Interviewer: The target is a DUF2087 domain-containing protein from an unclassified Sphingopyxis: MVRSGPAALFGRLSTLLRNIAPGTNRNDQVMALIAACISEGVVTKREIIAVTGLLGFKRYHVTQHLDYGVGHDRASGLWRRNRDGSYSLFA

The starting design is a 74-residue minibinder: MAKKSKKEKELEKKIKKIAKKTKEGKKVAKKLIKVLEKTGLKEEIANAVFNEGLPLKNVEQMRSLIEFLELQSK

Structure prediction before any mutation:
């Protein structure tokens, strides 16, 4: 049974950022955070923007990186954009 | 009138403090408080802000929180 709520989600994402902040730049932090969101089931552009905005990242910065990372396979991108507008990590 | 927990009172105080800067901020703060009451998540969000390090510092973050809570409630 997976216990999940907003506080636990934000706690995990905040911990990720704290762990990677030494040695990573702001762009790489955004890319890691977007991937973590998708992994946690935060998979639409609106949701990703809302979660990352809470963590202090600007909407245009997040949108730019979310779109930049789109590809067709692991060699060409970081995630795919599905027809329904959701995002998925590559297996 | 329901008795609010200490953390819930402190969260509302923080939200109102952020809001005092602008008229638009006051509108956003009112909406955030209503959404927190509607969802029943006020104590959980207070815990995230005060114990888990969720940054709630400005009106943009309040808007982001409203959007997230509304998306989760659908």
């Amino acid at each position: 049974m997976v216990r999940s709520g907003p506080a636990a989600l934000f706690g995990r994402l905040s911990t990720l950022l704290r762990n990677i902040a030494p040695g990573t730049n702001r762009n790489d932090q955004v890319m890691a955070l977007i991937a973590a969101c998708i992994s946690e089931g935060v998979v639409t552009k609106r949701e990703i923007i809302a979660v990352t905005g809470l963590l202090g990242f600007k909407r245009y910065h997040v949108t730019q990186h979310l779109d930049y990372g789109v590809g067709h396979d692991r060699a060409s991108g970081l995630w795919r954009r599905n027809r329904d507008g959701s995002y998925s990590l590559f297996a | 009138m329901a008795k609010k927990s200490k953390k819930e009172k402190e969260l509302e105080k923080k939200i109102k403090k952020i809001a005092k800067k602008t008229k638009e901020g006051k509108k956003v703060a009112k909406k955030l408080i209503k959404v927190l009451e509607k969802t029943g998540l006020k104590e959980e969000i207070a815990n995230a802000v005060f114990n888990e390090g969720l940054p709630l510092k400005n009106v943009e973050q309040m808007r982001s929180l409203i959007e997230f809570l509304e998306l989760q409630s659908k």

Where do they meet?

Designer: Every structure and effect on binding here comes from computation, not measurement. The site is a largely helical, nonpolar patch formed by target Pro6, Ala7, Leu9, Phe10, Ala50, Val51 and Leu54, with charged Arg46 and Glu47 alongside. The binder's third helix lies against Pro6 and Ala7, the following loop reaches Phe10, and its fourth helix spans the rest.

Interviewer: What does Glu67Leu do in the binder's fourth helix?

Designer: It is predicted to destabilize the complex. Glu67 forms a salt bridge with target Arg46 and rests against Ala50. Leucine cannot keep that charge pairing, but the mutant has no reliable placement on the target, so its contacts are unknown.

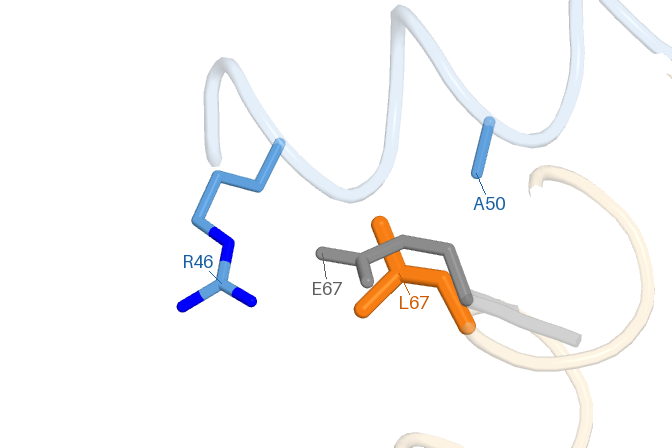
Glu67Leu beside target Arg46 and Ala50, with the old side chain gray, the new one orange and target residues blue. Dashes in these pictures mark polar contacts in a single prediction; only those that persist from model to model count as bonds in the text.

Interviewer: And Leu65Ile, in the same helix?

Designer: This is predicted to be deleterious. Leu65 lies against target Leu54. Isoleucine branches closer to the backbone, which may suit this spot less well, though the mutant's bound structure is too uncertain to tell.

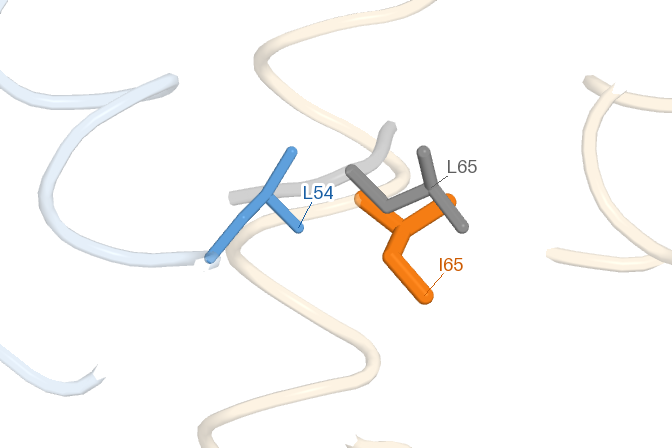
Leu65Ile shown with target Leu54.

Interviewer: What about Leu54Phe in the binder's loop?

Designer: The predicted effect is destabilizing, so the starting design stays. Binder Leu54 touches target Phe10. An aromatic ring might crowd that contact, but no dependable arrangement emerges for the mutant.

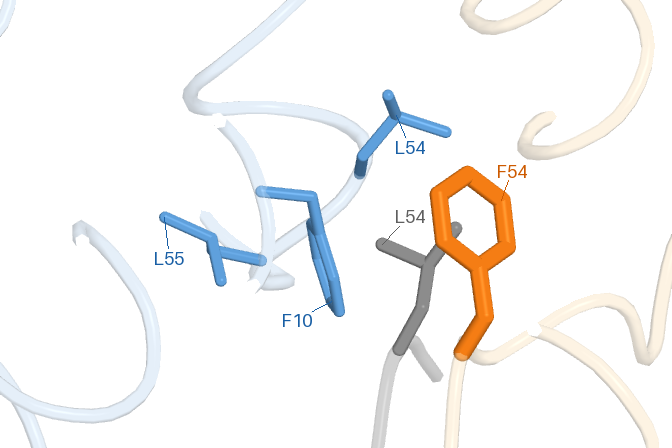
Binder Leu54Phe with target Phe10, Leu54 and Leu55.

Interviewer: How does Ala48Met, in the third helix, fare together with Glu67Val?

Designer: The pair is predicted to stabilize the complex greatly, giving the best design so far. Ala48 touches only target Ala7, while the longer methionine also reaches Pro6 and Phe10. Val67 gives up the salt bridge but sits against target Arg46, Glu47 and Ala50. Both substitutions plausibly bury more nonpolar surface, though this mutant cannot divide the credit.

The binder also shifts. Its Leu54, Pro55 and Phe68 gain contact with target Leu54, its Gln61 loses both packing and a backbone hydrogen bond there, and its Ser64 leaves target Gly53.

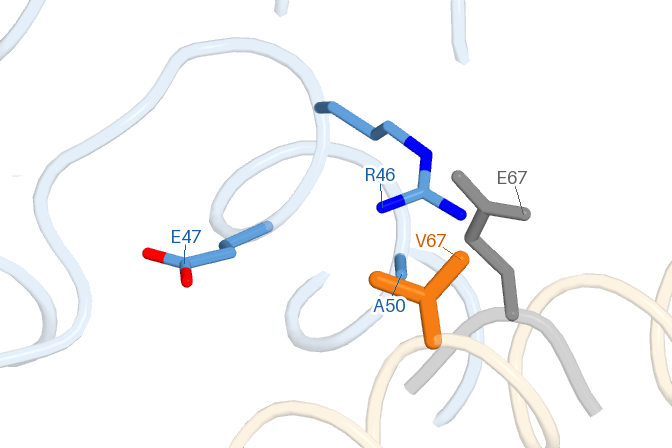
Glu67Val with target Arg46, Glu47 and Ala50.

Interviewer: On that background, what comes of Glu44His with Phe68Trp?

Designer: They are predicted to be strongly deleterious. Glu44, in the third helix, touches target Pro6 and hydrogen-bonds to the Ala7 backbone. Phe68, in the fourth, nestles among target Pro6, Leu9, Val51 and Leu54. Histidine might lose the bond, or tryptophan might be too large, but the mutant cannot be placed with confidence.

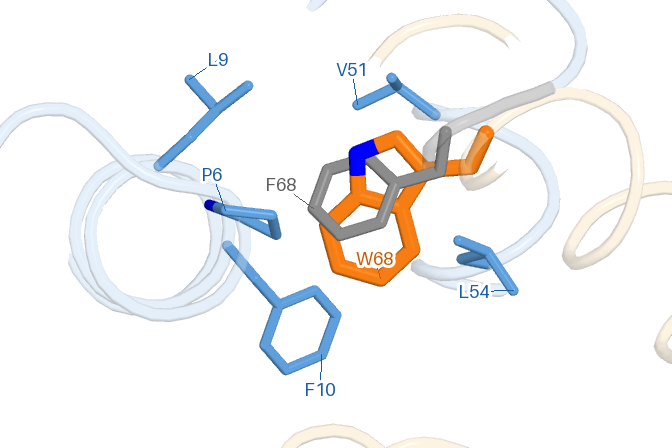
Phe68Trp with target Pro6, Leu9, Phe10, Val51 and Leu54.

Interviewer: What does Ser64Asn do in the fourth helix?

Designer: It is predicted to be beneficial and is carried forward. Asparagine touches target Ala50 and Leu54, just as serine does. Elsewhere, binder Gln61 gains a hydrogen bond to the target Gly53 backbone, while binder Leu71 loses target Val42. The benefit may therefore come from a small adjustment in how the helix sits.

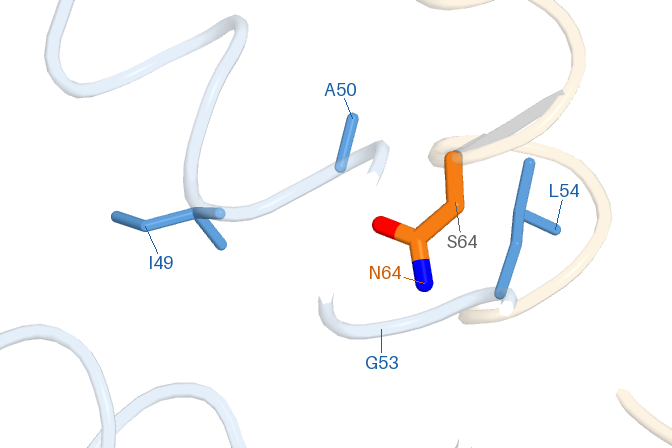
Ser64Asn with target Ile49, Ala50, Gly53 and Leu54.

Interviewer: And Leu71Gln with Lys74Ile, near the binder's C-terminus?

Designer: Together they are predicted to destabilize the complex. Gln71 keeps leucine's contact with target Glu47. Lys74, however, forms a salt bridge with that glutamate, whereas Ile74 only grazes target Arg3. The lost charge pair is a plausible cause, although neither substitution appears alone.

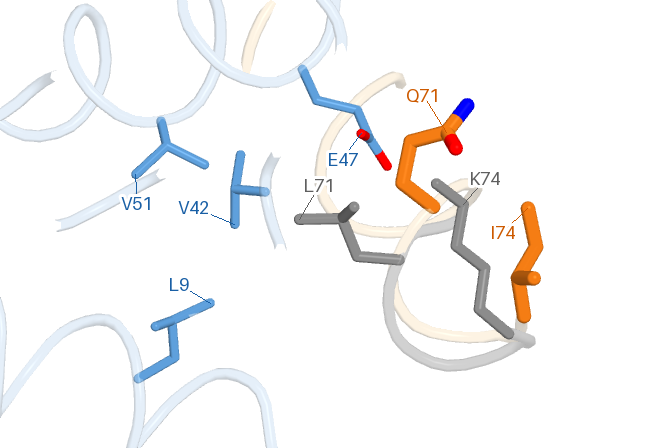
Leu71Gln and Lys74Ile with target Leu9, Val42, Glu47 and Val51.

Interviewer: How about Gln72Val, late in the fourth helix?

Designer: This mutant is predicted to stabilize the complex and becomes the best design so far. Glutamine touches target Gly5 and Pro6. Valine keeps only Pro6, and binder Leu71 regains target Val42. A nonpolar side chain probably suits the proline ring better than an amide does.

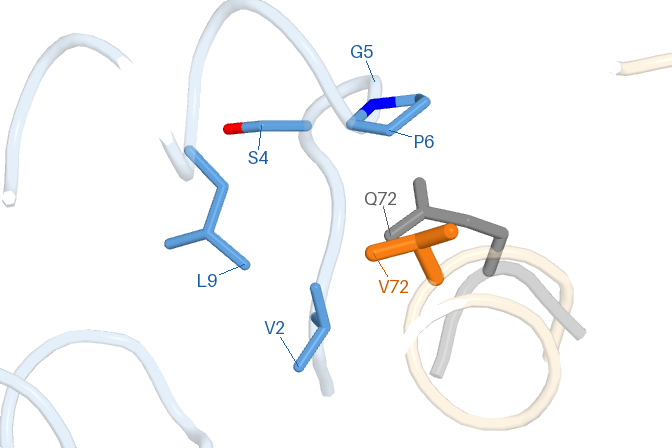
Gln72Val with target Val2, Ser4, Gly5, Pro6 and Leu9.

Interviewer: What happens with Glu52Pro in the third helix?

Designer: It is predicted to be deleterious. Glu52 merely brushes target Ala7 and Phe10, and proline makes no lasting contact. Binder Pro55 loses target Leu54 while binder Gln61 gains it. Proline may distort the helix and the loop after it.

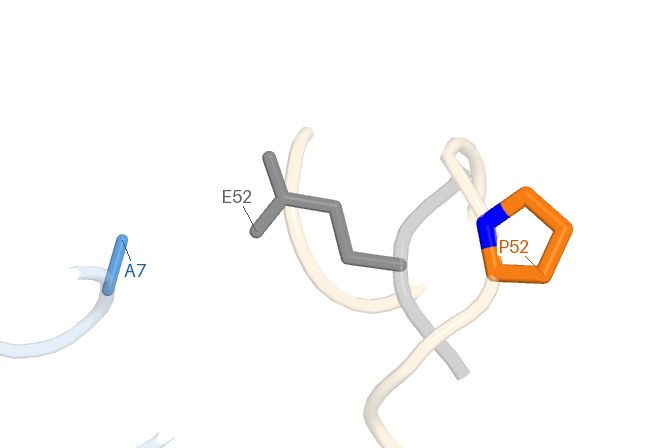
Glu52Pro shown with target Ala7.

Interviewer: And Leu41Gly with Glu44Pro, earlier in that helix?

Designer: The prediction is a less stable complex. Gly41 loses leucine's contact with target Pro6. Pro44 still touches Pro6 but lacks glutamate's hydrogen bond to the target Ala7 backbone. New contacts from binder Leu65 to target Leu54 and binder Phe68 to target Val51 apparently do not compensate. Glycine and proline also tend to weaken helices, so either could be responsible.

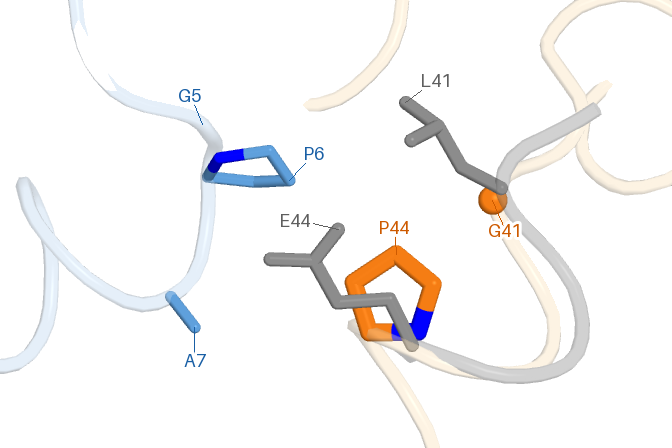
Leu41Gly and Glu44Pro with target Gly5, Pro6 and Ala7.

Interviewer: What if Val67Glu restores the original residue?

Designer: That is predicted to destabilize the complex greatly. Glutamate recovers the salt bridge to target Arg46 and keeps Ala50, but loses valine's contact with Glu47. Binder Asn64 and Leu65 pick up target Gly53 and Leu54, respectively. This reversal isolates Val67 as important in the present design. Perhaps a carboxylate near target Glu47 costs more, through repulsion and lost hydration, than the bridge returns. Since leucine fares poorly in the starting design, compact shape probably matters too.

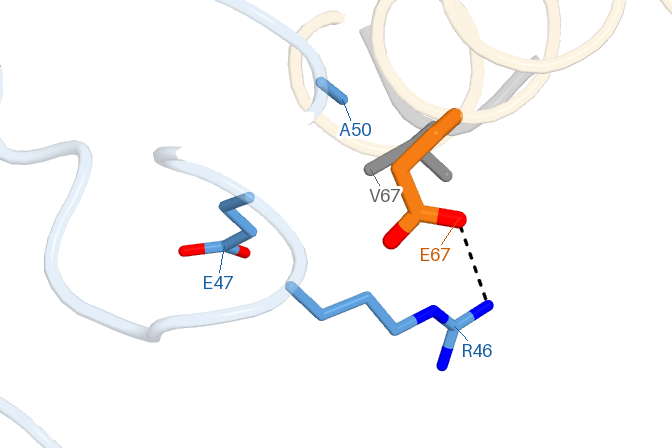
Val67Glu with target Arg46, Glu47 and Ala50.

Interviewer: How does Asn64Leu compare with the best design so far?

Designer: It is predicted to be neutral, so asparagine stays. Leucine keeps target Ala50 and Leu54 and adds Gly53, while binder Phe68 gains target Val51. The extra contacts bring no evident advantage.

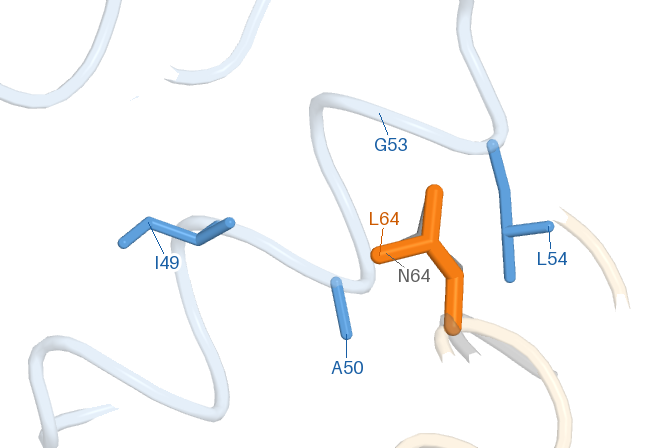
Asn64Leu with target Ile49, Ala50, Gly53 and Leu54.

Interviewer: And Val72Tyr?

Designer: Predicted stability is essentially unchanged, and valine is retained. Tyrosine extends beyond target Pro6 to Arg3, Ser4 and Gly5, hydrogen-bonding to the Gly5 backbone. Binder Leu71 loses target Val42, which may offset those gains.

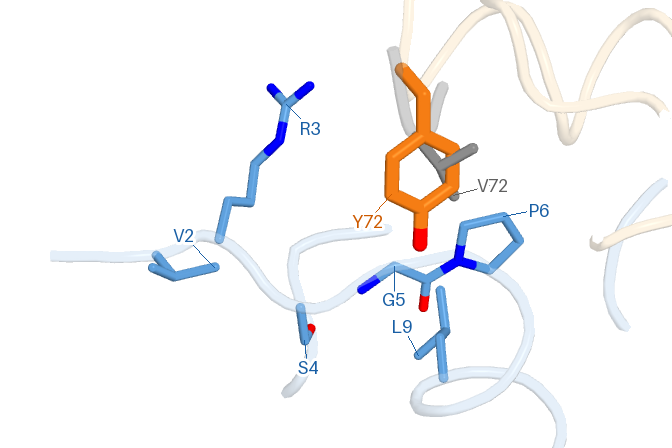
Val72Tyr with target Val2, Arg3, Ser4, Gly5, Pro6 and Leu9.

Interviewer: What does Asn64Asp do?

Designer: The predicted effect is neutral, and it is not adopted. Aspartate touches target Ala50 and Leu54 as asparagine does. With amide, acid and leucine all comparable, size may matter more here than polarity.

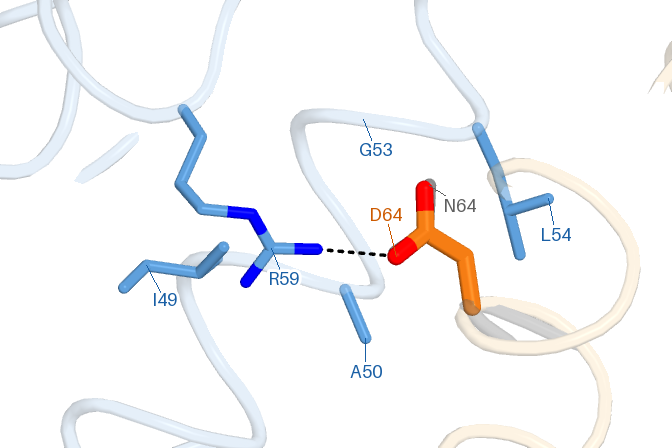
Asn64Asp with target Ile49, Ala50, Gly53, Leu54 and Arg59.

Interviewer: What about Asn64Tyr together with Val67Trp?

Designer: This mutant is predicted to be strongly deleterious. Asn64 and Val67 both sit against target Ala50, and two large rings might hold the helix away from that surface. With no trustworthy bound structure, this remains a guess, and neither substitution can be singled out.

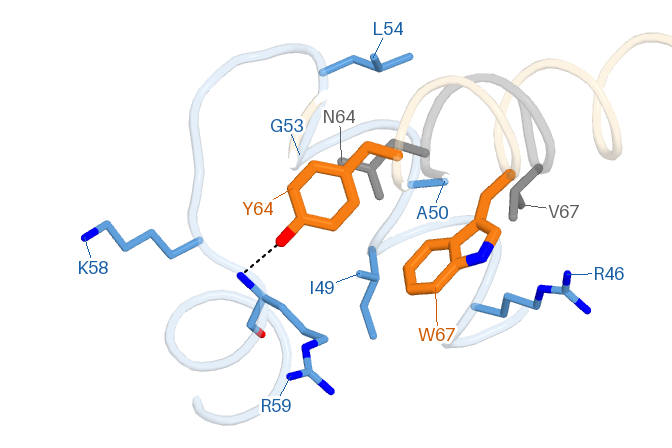
Asn64Tyr and Val67Trp with target residues including Arg46, Ile49, Ala50, Gly53 and Leu54.

Interviewer: How does Glu52Trp fare?

Designer: It is predicted to destabilize the complex. Glutamate skims target Ala7 and Phe10, and tryptophan, despite its size, only skims Phe10 and Gly11. Such faint contacts do not explain the loss.

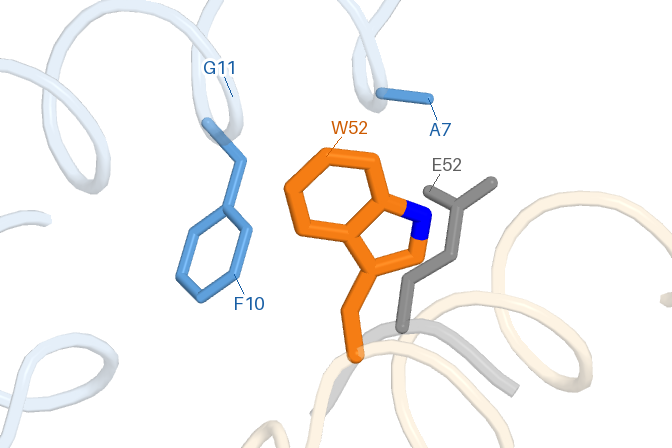
Glu52Trp with target Ala7, Phe10 and Gly11.

Interviewer: And Leu54Val in the binder's loop?

Designer: Valine is predicted to be deleterious here. Like leucine, it touches target Phe10 and Leu54, but binder Pro55 loses target Leu54 as binder Leu65 gains it. The shorter side chain may reseat the loop. Given the phenylalanine result, leucine's particular shape seems to fit best of the three.

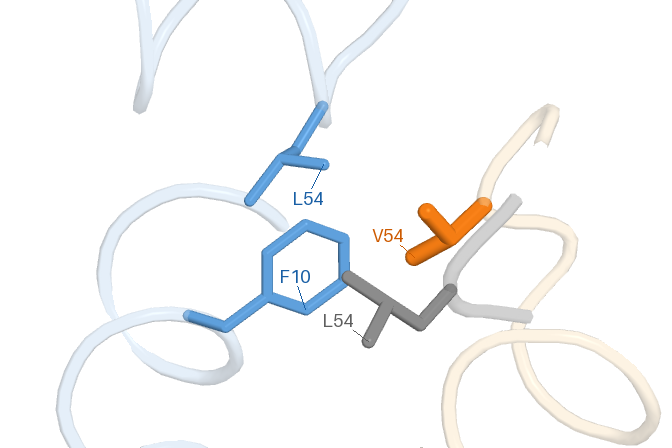
Binder Leu54Val with target Phe10 and Leu54.

Interviewer: What comes of Val72Ser?

Designer: A less stable complex is predicted. Serine still touches target Pro6, and binder Leu65 gains target Leu54. Serine probably offers the proline too little nonpolar surface, consistent with valine and tyrosine both doing better than serine or glutamine.

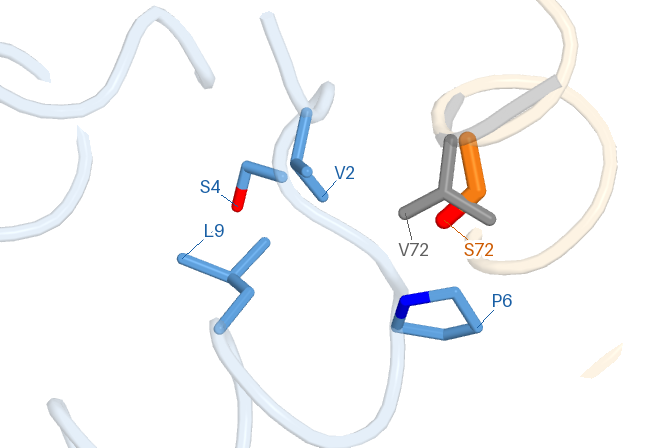
Val72Ser with target Val2, Ser4, Pro6 and Leu9.

Interviewer: Which design is best overall?

Designer: The one carrying Ala48Met, Ser64Asn, Glu67Val and Gln72Val: MAKKSKKEKELEKKIKKIAKKTKEGKKVAKKLIKVLEKTGLKEEIANMVFNEGLPLKNVEQMRNLIVFLELVSK

Its interface is confidently modelled, and its complex is predicted to be far more stable than the starting one.

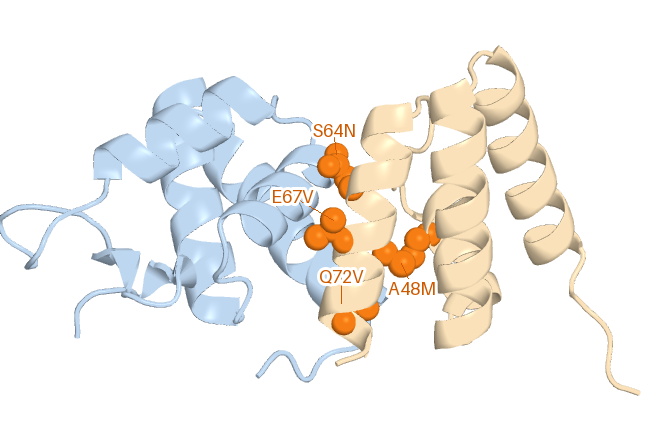
The whole final complex, with the target pale blue, the binder pale orange and side chains that differ from the start as orange spheres.

Interviewer: So what does this target want from a binder?

Designer: The predictions favor closely fitted nonpolar side chains over target Pro6, Ala7, Leu9, Phe10 and Leu54. Binder Leu41, Met48, Leu54, Pro55, Phe68 and Val72 provide that cover, although only positions 54 and 72 are varied alone. The former prefers leucine, and the latter takes valine or tyrosine. The clearest preference is for compact valine at binder position 67, against target Arg46, Glu47 and Ala50. Binder position 64 accepts medium-sized side chains of varied polarity, and 65 prefers leucine to isoleucine.

Around this core, the favored design has a hydrogen bond from binder Glu44 to the target Ala7 backbone, and salt bridges from binder Glu70 and Lys74 to target Arg46 and Glu47, respectively.

In the binder, the predictions argue against glutamate or leucine at 67, serine or glutamine at 72, and proline or tryptophan at 52. Less certainly, because the substitutions come in pairs, they also disfavor helix breakers at 41 and 44, replacing Leu71 and Lys74, and bulkier aromatic rings at 64, 67 and 68.